Biochemist: The target is a TfoX/Sxy family protein from Bacteroidota.

Its sequence: MAYDELLADRLRDALNTRKTEYREMKMMGGLCFMVDDKMCIGIVKESLMARIDPEEEDDLLSKEGSKPMDFTGRPMKGYLFIESEGVDMDEDLDFWVEKCLDFNPKAKSSKKK

The starting minibinder: SEEELKEILRKLKKLFERANKGEDPNIIERELLNIPRATHLFDILEEYDSDAMIMVVAQLNYYIKKEKEKNQ

Predicted starting complex, target first:
Amino acid sequence: MAYDELLADRLRDALNTRKTEYREMKMMGGLCFMVDDKMCIGIVKESLMARIDPEEEDDLLSKEGSKPMDFTGRPMKGYLFIESEGVDMDEDLDFWVEKCLDFNPKAKSSKKK
Amino acid sequence: SEEELKEILRKLKKLFERANKGEDPNIIERELLNIPRATHLFDILEEYDSDAMIMVVAQLNYYIKKEKEKNQ
């Protein structure tokens, strides 16, 4: 079981400070923060899952702890794992939160039900 | 079609359950490769209700990478 509760609290604080409206959804043992009904930020175990602009991905991969979410040798563009080292300081977490929030309006929505 | 996406999601969920029980990550990875279109799903899934599928793929990706690192 399946996601770091302290990281979740840090994300809540960061989003609340920005007055972002969000919903939490537990999925598949992880936690998703939904903004405008789109996945924005997730937590998988001790790692942050960041949904970011695919065109910025190569630059963002240069950040400490940033790993591609590649799947069977194919990149999952726009999705990064940020390991605990990359979100150690609140400043590091704030960086990723801002990147995810900046992309969120551009993200394609899931079908509405 | 949505029926194909639901079937793919069901297969991914079963693989995730096997990973949670500690099954060999190389077997999990091999079976994941055998699910048609699973590796292309992110290019088109944002047009569908895909959040659960993204999360289960993220969980499998995490498991495969981390468990293979332990065996090196």

Structural biologist: The structures and outcomes we discuss are all computed predictions, not measurements.

Biochemist: What does Leu33His do in the binder's second helix?

Structural biologist: It makes no appreciable predicted difference, so the starting design remains the running best. Histidine rests against target Thr72 just as leucine does, suggesting that this contact tolerates a more polar side chain.

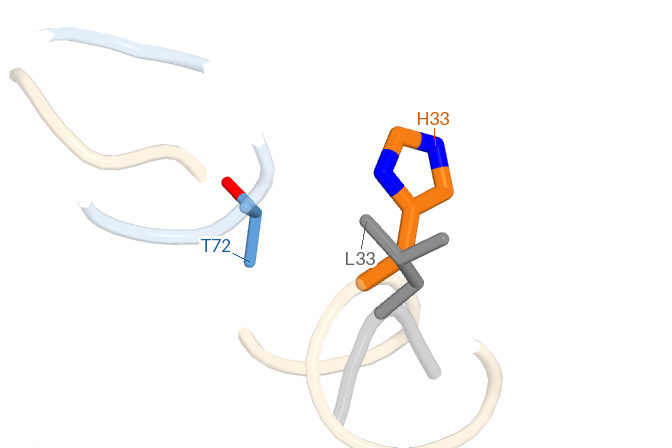
Leu33His beside target Thr72, with the old side chain in gray, the new one in orange and target residues in blue. Throughout, dashed lines are the polar contacts of just the one model drawn; the description keeps to bonds found in a majority of the models.

Biochemist: What about Glu46Asp in helix 3, with Tyr48Glu in the following loop?

Structural biologist: The prediction is about level, and neither is kept. Shortening residue 46 gives up target Lys108, and residue 48 loses a faint touch on target Ser110. Binder Asp43 forms a salt bridge with that lysine, which may compensate.

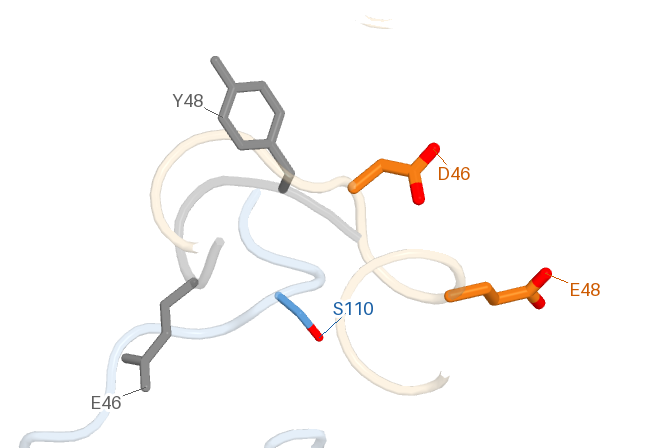
Glu46Asp and Tyr48Glu near target Ser110, with the old binder laid onto the new pose.

Biochemist: And Leu32Ser, in helix 2?

Structural biologist: Again there is no real predicted change, so leucine stays. The small serine still reaches target Phe71, so a large hydrophobic group seems unnecessary here.

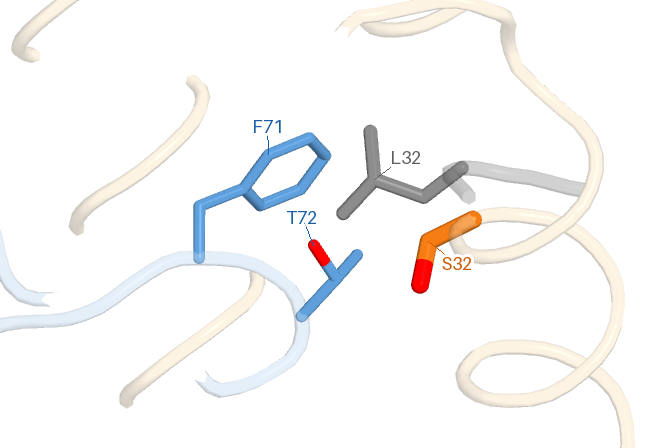
Leu32Ser with target Phe71 and Thr72.

Biochemist: How does Asn61Ile fare in helix 4?

Structural biologist: It brings a predicted gain and becomes the running best. Asparagine hydrogen-bonds to the backbone of target Asp70 and touches Phe81, whereas isoleucine lies against target Met69, Asp70 and Phe71. Binder Glu29 and Leu33 also gain contact with that Phe71. Covering this largely nonpolar patch is probably worth more than the hydrogen bond.

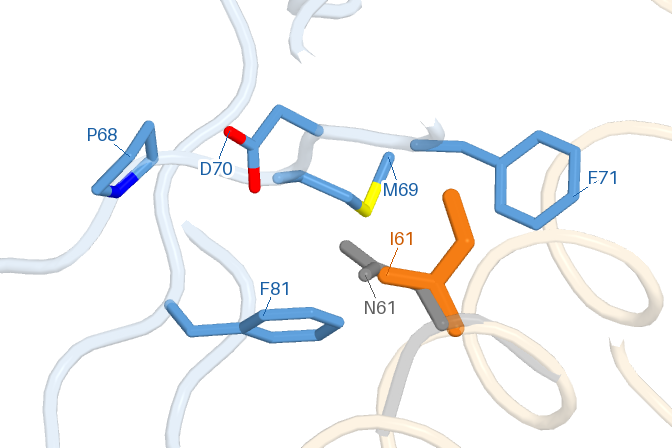
Asn61Ile among target Met69, Asp70, Phe71 and Phe81.

Biochemist: With Ile61 in place, what does Glu29Ala do in helix 2?

Structural biologist: The result is a predicted loss. Glutamate leans on target Phe71, presumably through its methylene groups, while alanine seems too short to keep any lasting contact.

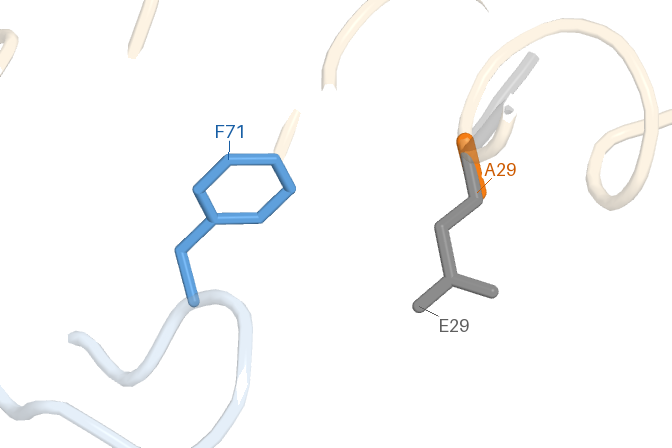
Glu29Ala near target Phe71.

Biochemist: What happens with Glu46Ile in the binder?

Structural biologist: This mutant shows a predicted loss. A backbone hydrogen bond to target Lys108 disappears, and isoleucine only grazes target Met76. Since aspartate is tolerated in the earlier pair, an acidic residue may suit these basic surroundings better.

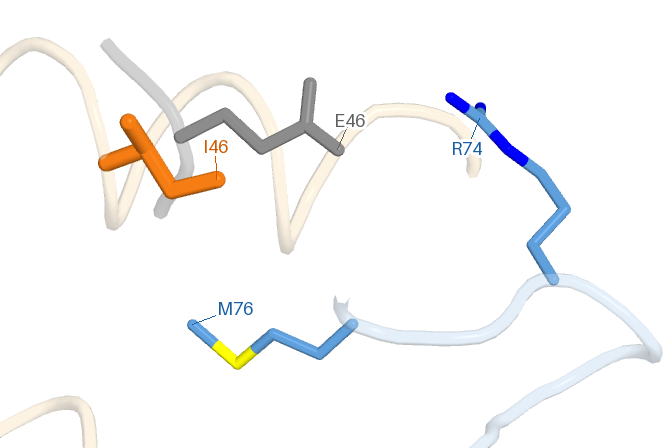
Glu46Ile with target Arg74 and Met76.

Biochemist: And Lys65Arg, on helix 4?

Structural biologist: A loss is predicted here too. Arginine keeps the salt bridge to target Asp70 and adds a hydrogen bond to the backbone of target Pro68, but lacks lysine's close packing against the aspartate. Its broader tip may fit less well.

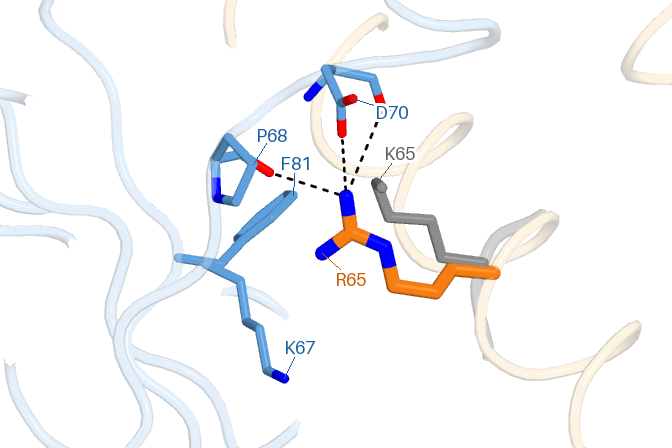
Lys65Arg beside target Pro68 and Asp70.

Biochemist: What comes of Asp51Pro, early in helix 4?

Structural biologist: A predicted gain makes this the new running best. Both residues sit against target Met25, Met34 and Met39, and proline still touches target Ser110, though without aspartate's hydrogen bond. A nonpolar ring probably suits the methionine cluster better than a charge, and proline is generally comfortable at the start of a helix.

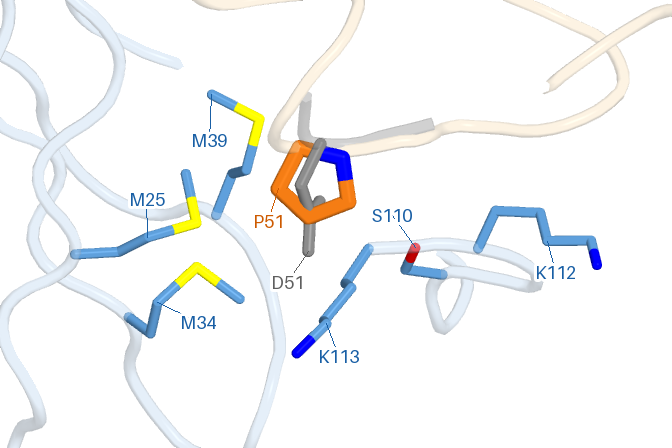
Asp51Pro with target Met25, Met34, Met39 and Ser110.

Biochemist: Carrying Pro51 and Ile61, how does Leu45Ile do in helix 3?

Structural biologist: It gives a predicted loss. Either isomer contacts target Met76, but binder Pro51 loses target Met25 and Met39. Branching next to the backbone may shift how the helices sit.

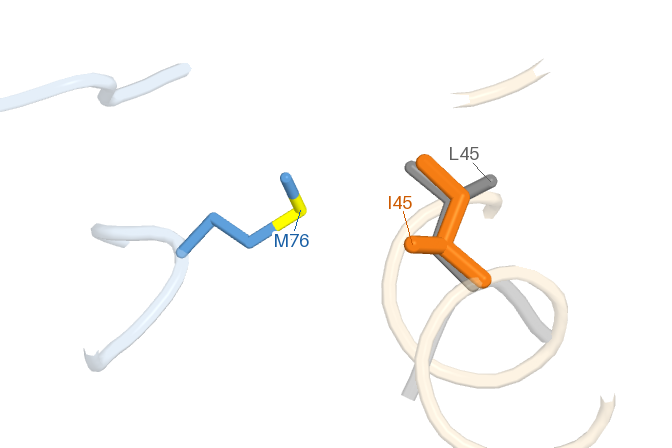
Leu45Ile against target Met76.

Biochemist: What about Leu32Tyr?

Structural biologist: The predicted loss is large. Tyrosine still meets target Phe71, but binder Phe42 no longer does. Given that serine is tolerated in the starting design, the likely problem is a bulky ring crowding its neighbors.

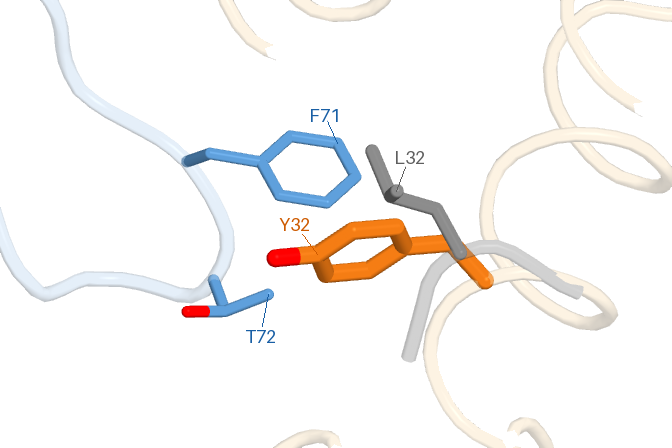
Leu32Tyr with target Phe71 and Thr72.

Biochemist: And His40Ala, in helix 3?

Structural biologist: That also produces a large predicted loss. Neither residue holds a consistent contact with the target, so direct contacts don't explain it. Binder Glu46 loses its backbone hydrogen bond to target Lys108, which hints at an indirect effect on positioning.

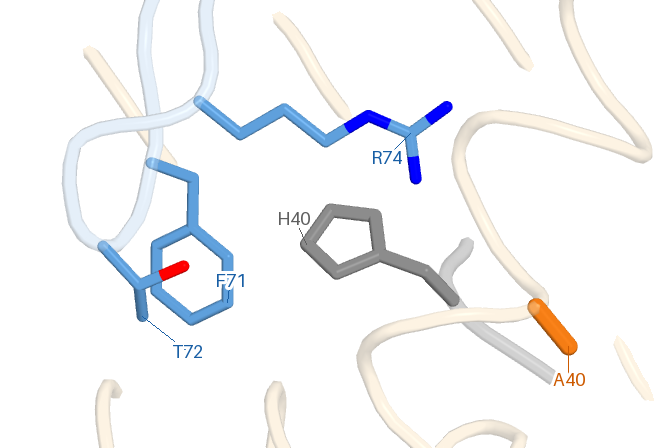
His40Ala with target Phe71, Thr72 and Arg74.

Biochemist: How does Ala52Thr turn out in helix 4?

Structural biologist: It comes out as a predicted loss. Threonine keeps the contact with target Met27 and adds a hydrogen bond to the backbone of target Lys113. However, binder Pro51, Val56 and Gln59 give up contacts with target Met25, Met27 and Gly29, respectively, so the extra bulk may nudge the helix away.

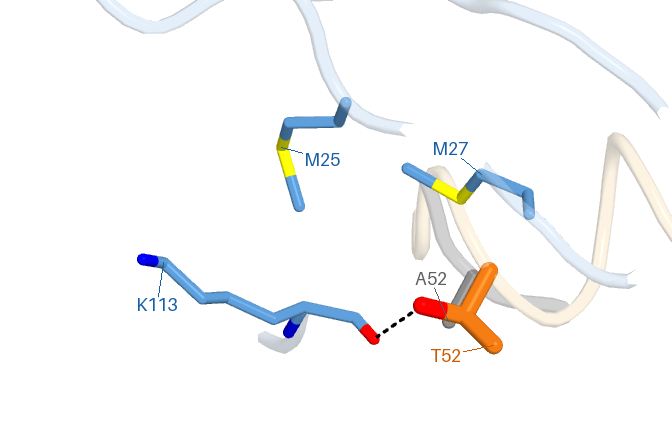
Ala52Thr near target Met25, Met27 and Lys113.

Biochemist: What of Phe16Leu in helix 1, together with Asp49Pro in the loop before helix 4?

Structural biologist: The pair yields a predicted gain, and both join the running best. Leucine touches target Met28, as phenylalanine does. Aspartate's salt bridge to target Arg51 and hydrogen bonds to Tyr79 and Ser110 give way to proline lying along target Lys108, Ser109 and Ser110. Proline may stiffen the loop usefully, but the gain can't be assigned to either mutation alone.

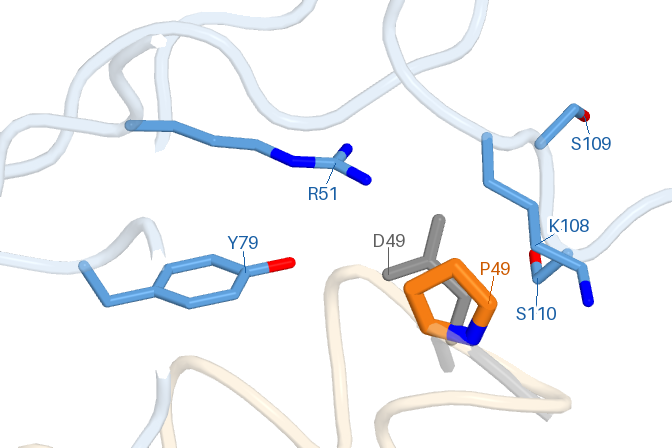
Asp49Pro with target Arg51, Tyr79, Lys108, Ser109 and Ser110.

Biochemist: And Tyr48Ala in that loop, with Tyr62Phe in helix 4?

Structural biologist: Together they cause a predicted loss. Alanine picks up a contact with target Lys108. Phenylalanine stays against target Val44, Lys45 and Phe81, but lacks the hydroxyl that bonds to the target's Glu46. That bond may matter, though the two effects aren't separated.

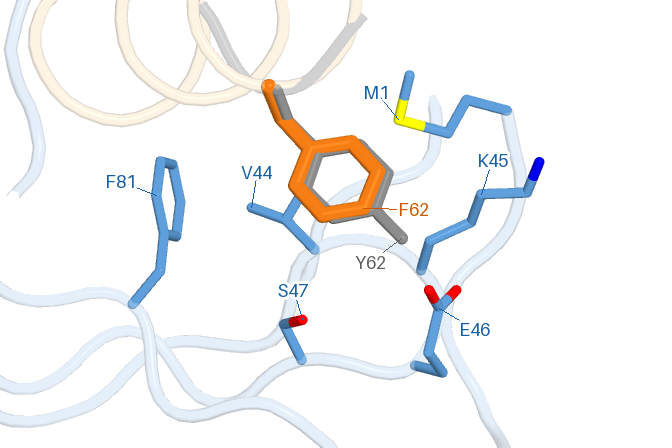
Tyr62Phe among target Val44, Lys45, Glu46 and Phe81.

Biochemist: How about Leu32Trp, with Glu47Tyr in helix 3?

Structural biologist: The prediction is a loss. Tryptophan keeps the contact with target Phe71, while tyrosine trades a salt bridge to target Lys108 for a glancing touch. Crowding at 32, the missing charge at 47, or both could be responsible.

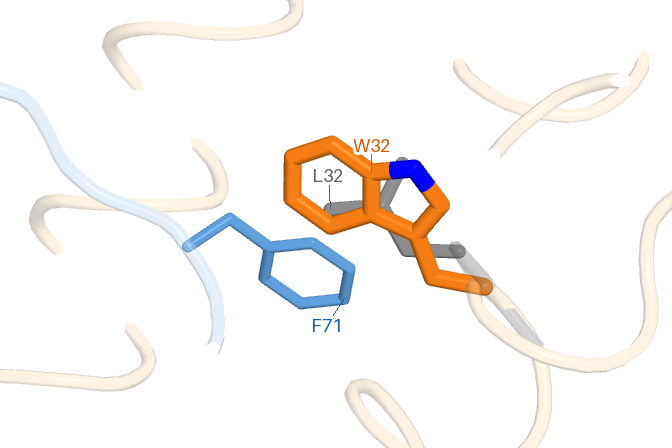
Leu32Trp beside target Phe71.

Biochemist: What do Glu29Asp and Pro49Ala do together?

Structural biologist: They lead to a large predicted loss. Residue 29 loses its already faint contact with target Phe71. Where proline follows target Lys108 through Ser110, alanine merely brushes the serine. A looser loop is plausible, but the shorter acid may contribute.

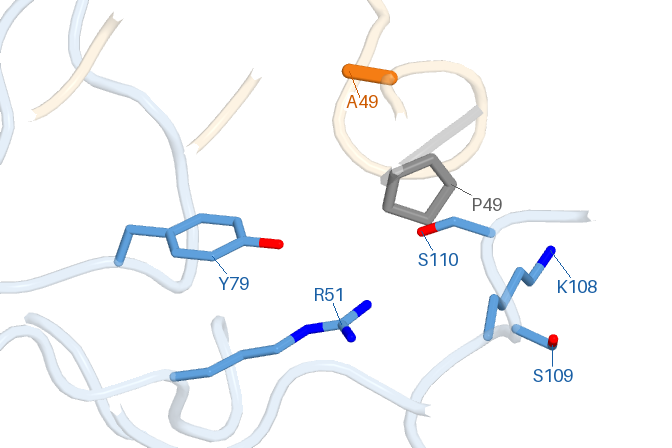
Pro49Ala with target Arg51, Tyr79, Lys108, Ser109 and Ser110.

Biochemist: And Ile61Thr?

Structural biologist: A large loss is predicted. Threonine contacts target Asp70 and Phe81 instead of Met69 and Phe71, and binder Lys65 loses its salt bridge to that aspartate. With both threonine and asparagine trailing isoleucine, this site appears to favor a nonpolar side chain.

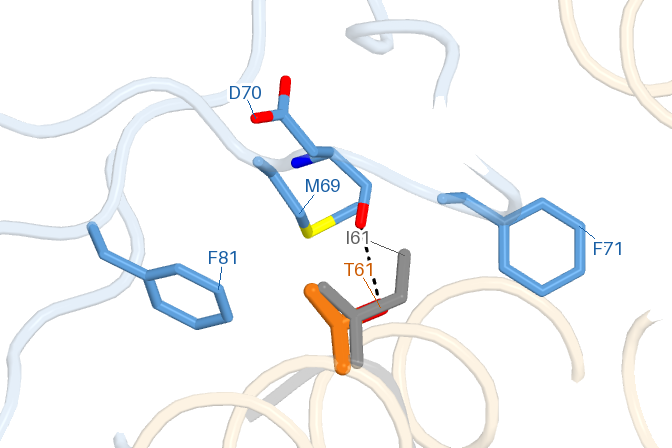
Ile61Thr among target Met69, Asp70, Phe71 and Phe81.

Biochemist: Which design is best overall?

Structural biologist: The one carrying Phe16Leu, Asp49Pro, Asp51Pro and Asn61Ile. It shows a large predicted gain over the start, and its interface is modelled with confidence.

Its sequence: SEEELKEILRKLKKLLERANKGEDPNIIERELLNIPRATHLFDILEEYPSPAMIMVVAQLIYYIKKEKEKNQ

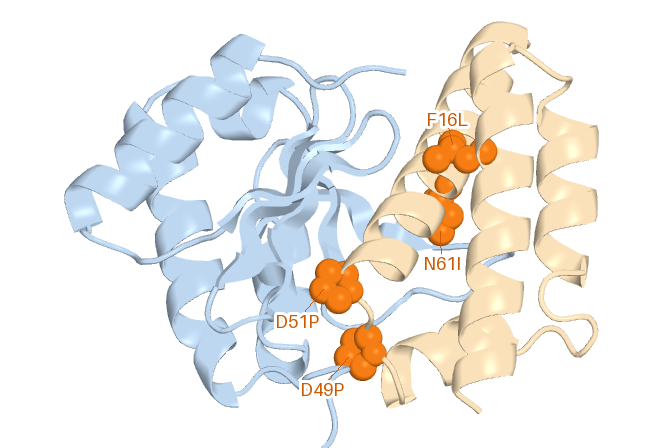
The whole final complex, with the target in pale blue, the binder in pale orange and side chains that differ from the start as orange spheres.

Biochemist: So what does this target want from a binder?

Structural biologist: The predictions favor a nonpolar face on helix 4, with Pro51 against the target's methionine cluster, Ile61 against target Met69 and Phe71, and binder Ile54, Met55 and Ala58 between them. Polar contacts border that face: binder Gln59 bonds to the target's backbone, while Tyr62, Lys65 and Lys66 pair with target Glu46, Asp70 and Glu83, respectively.

On helix 3, the favored design has Phe42 and Leu45 against target Met76, and acids at 43, 46 and 47 facing target Arg74 and Lys108. The predictions also favor binder Pro49 and Leu16, taken as a pair, and keeping Glu29 and His40 despite their scant direct contact. They argue against small polar residues at 61, aspartate at 51, large aromatics at 32, arginine at 65, and side chains branched next to the backbone at 45, 46 or 52. An added hydrogen bond does not by itself improve predicted binding when packing is lost alongside it.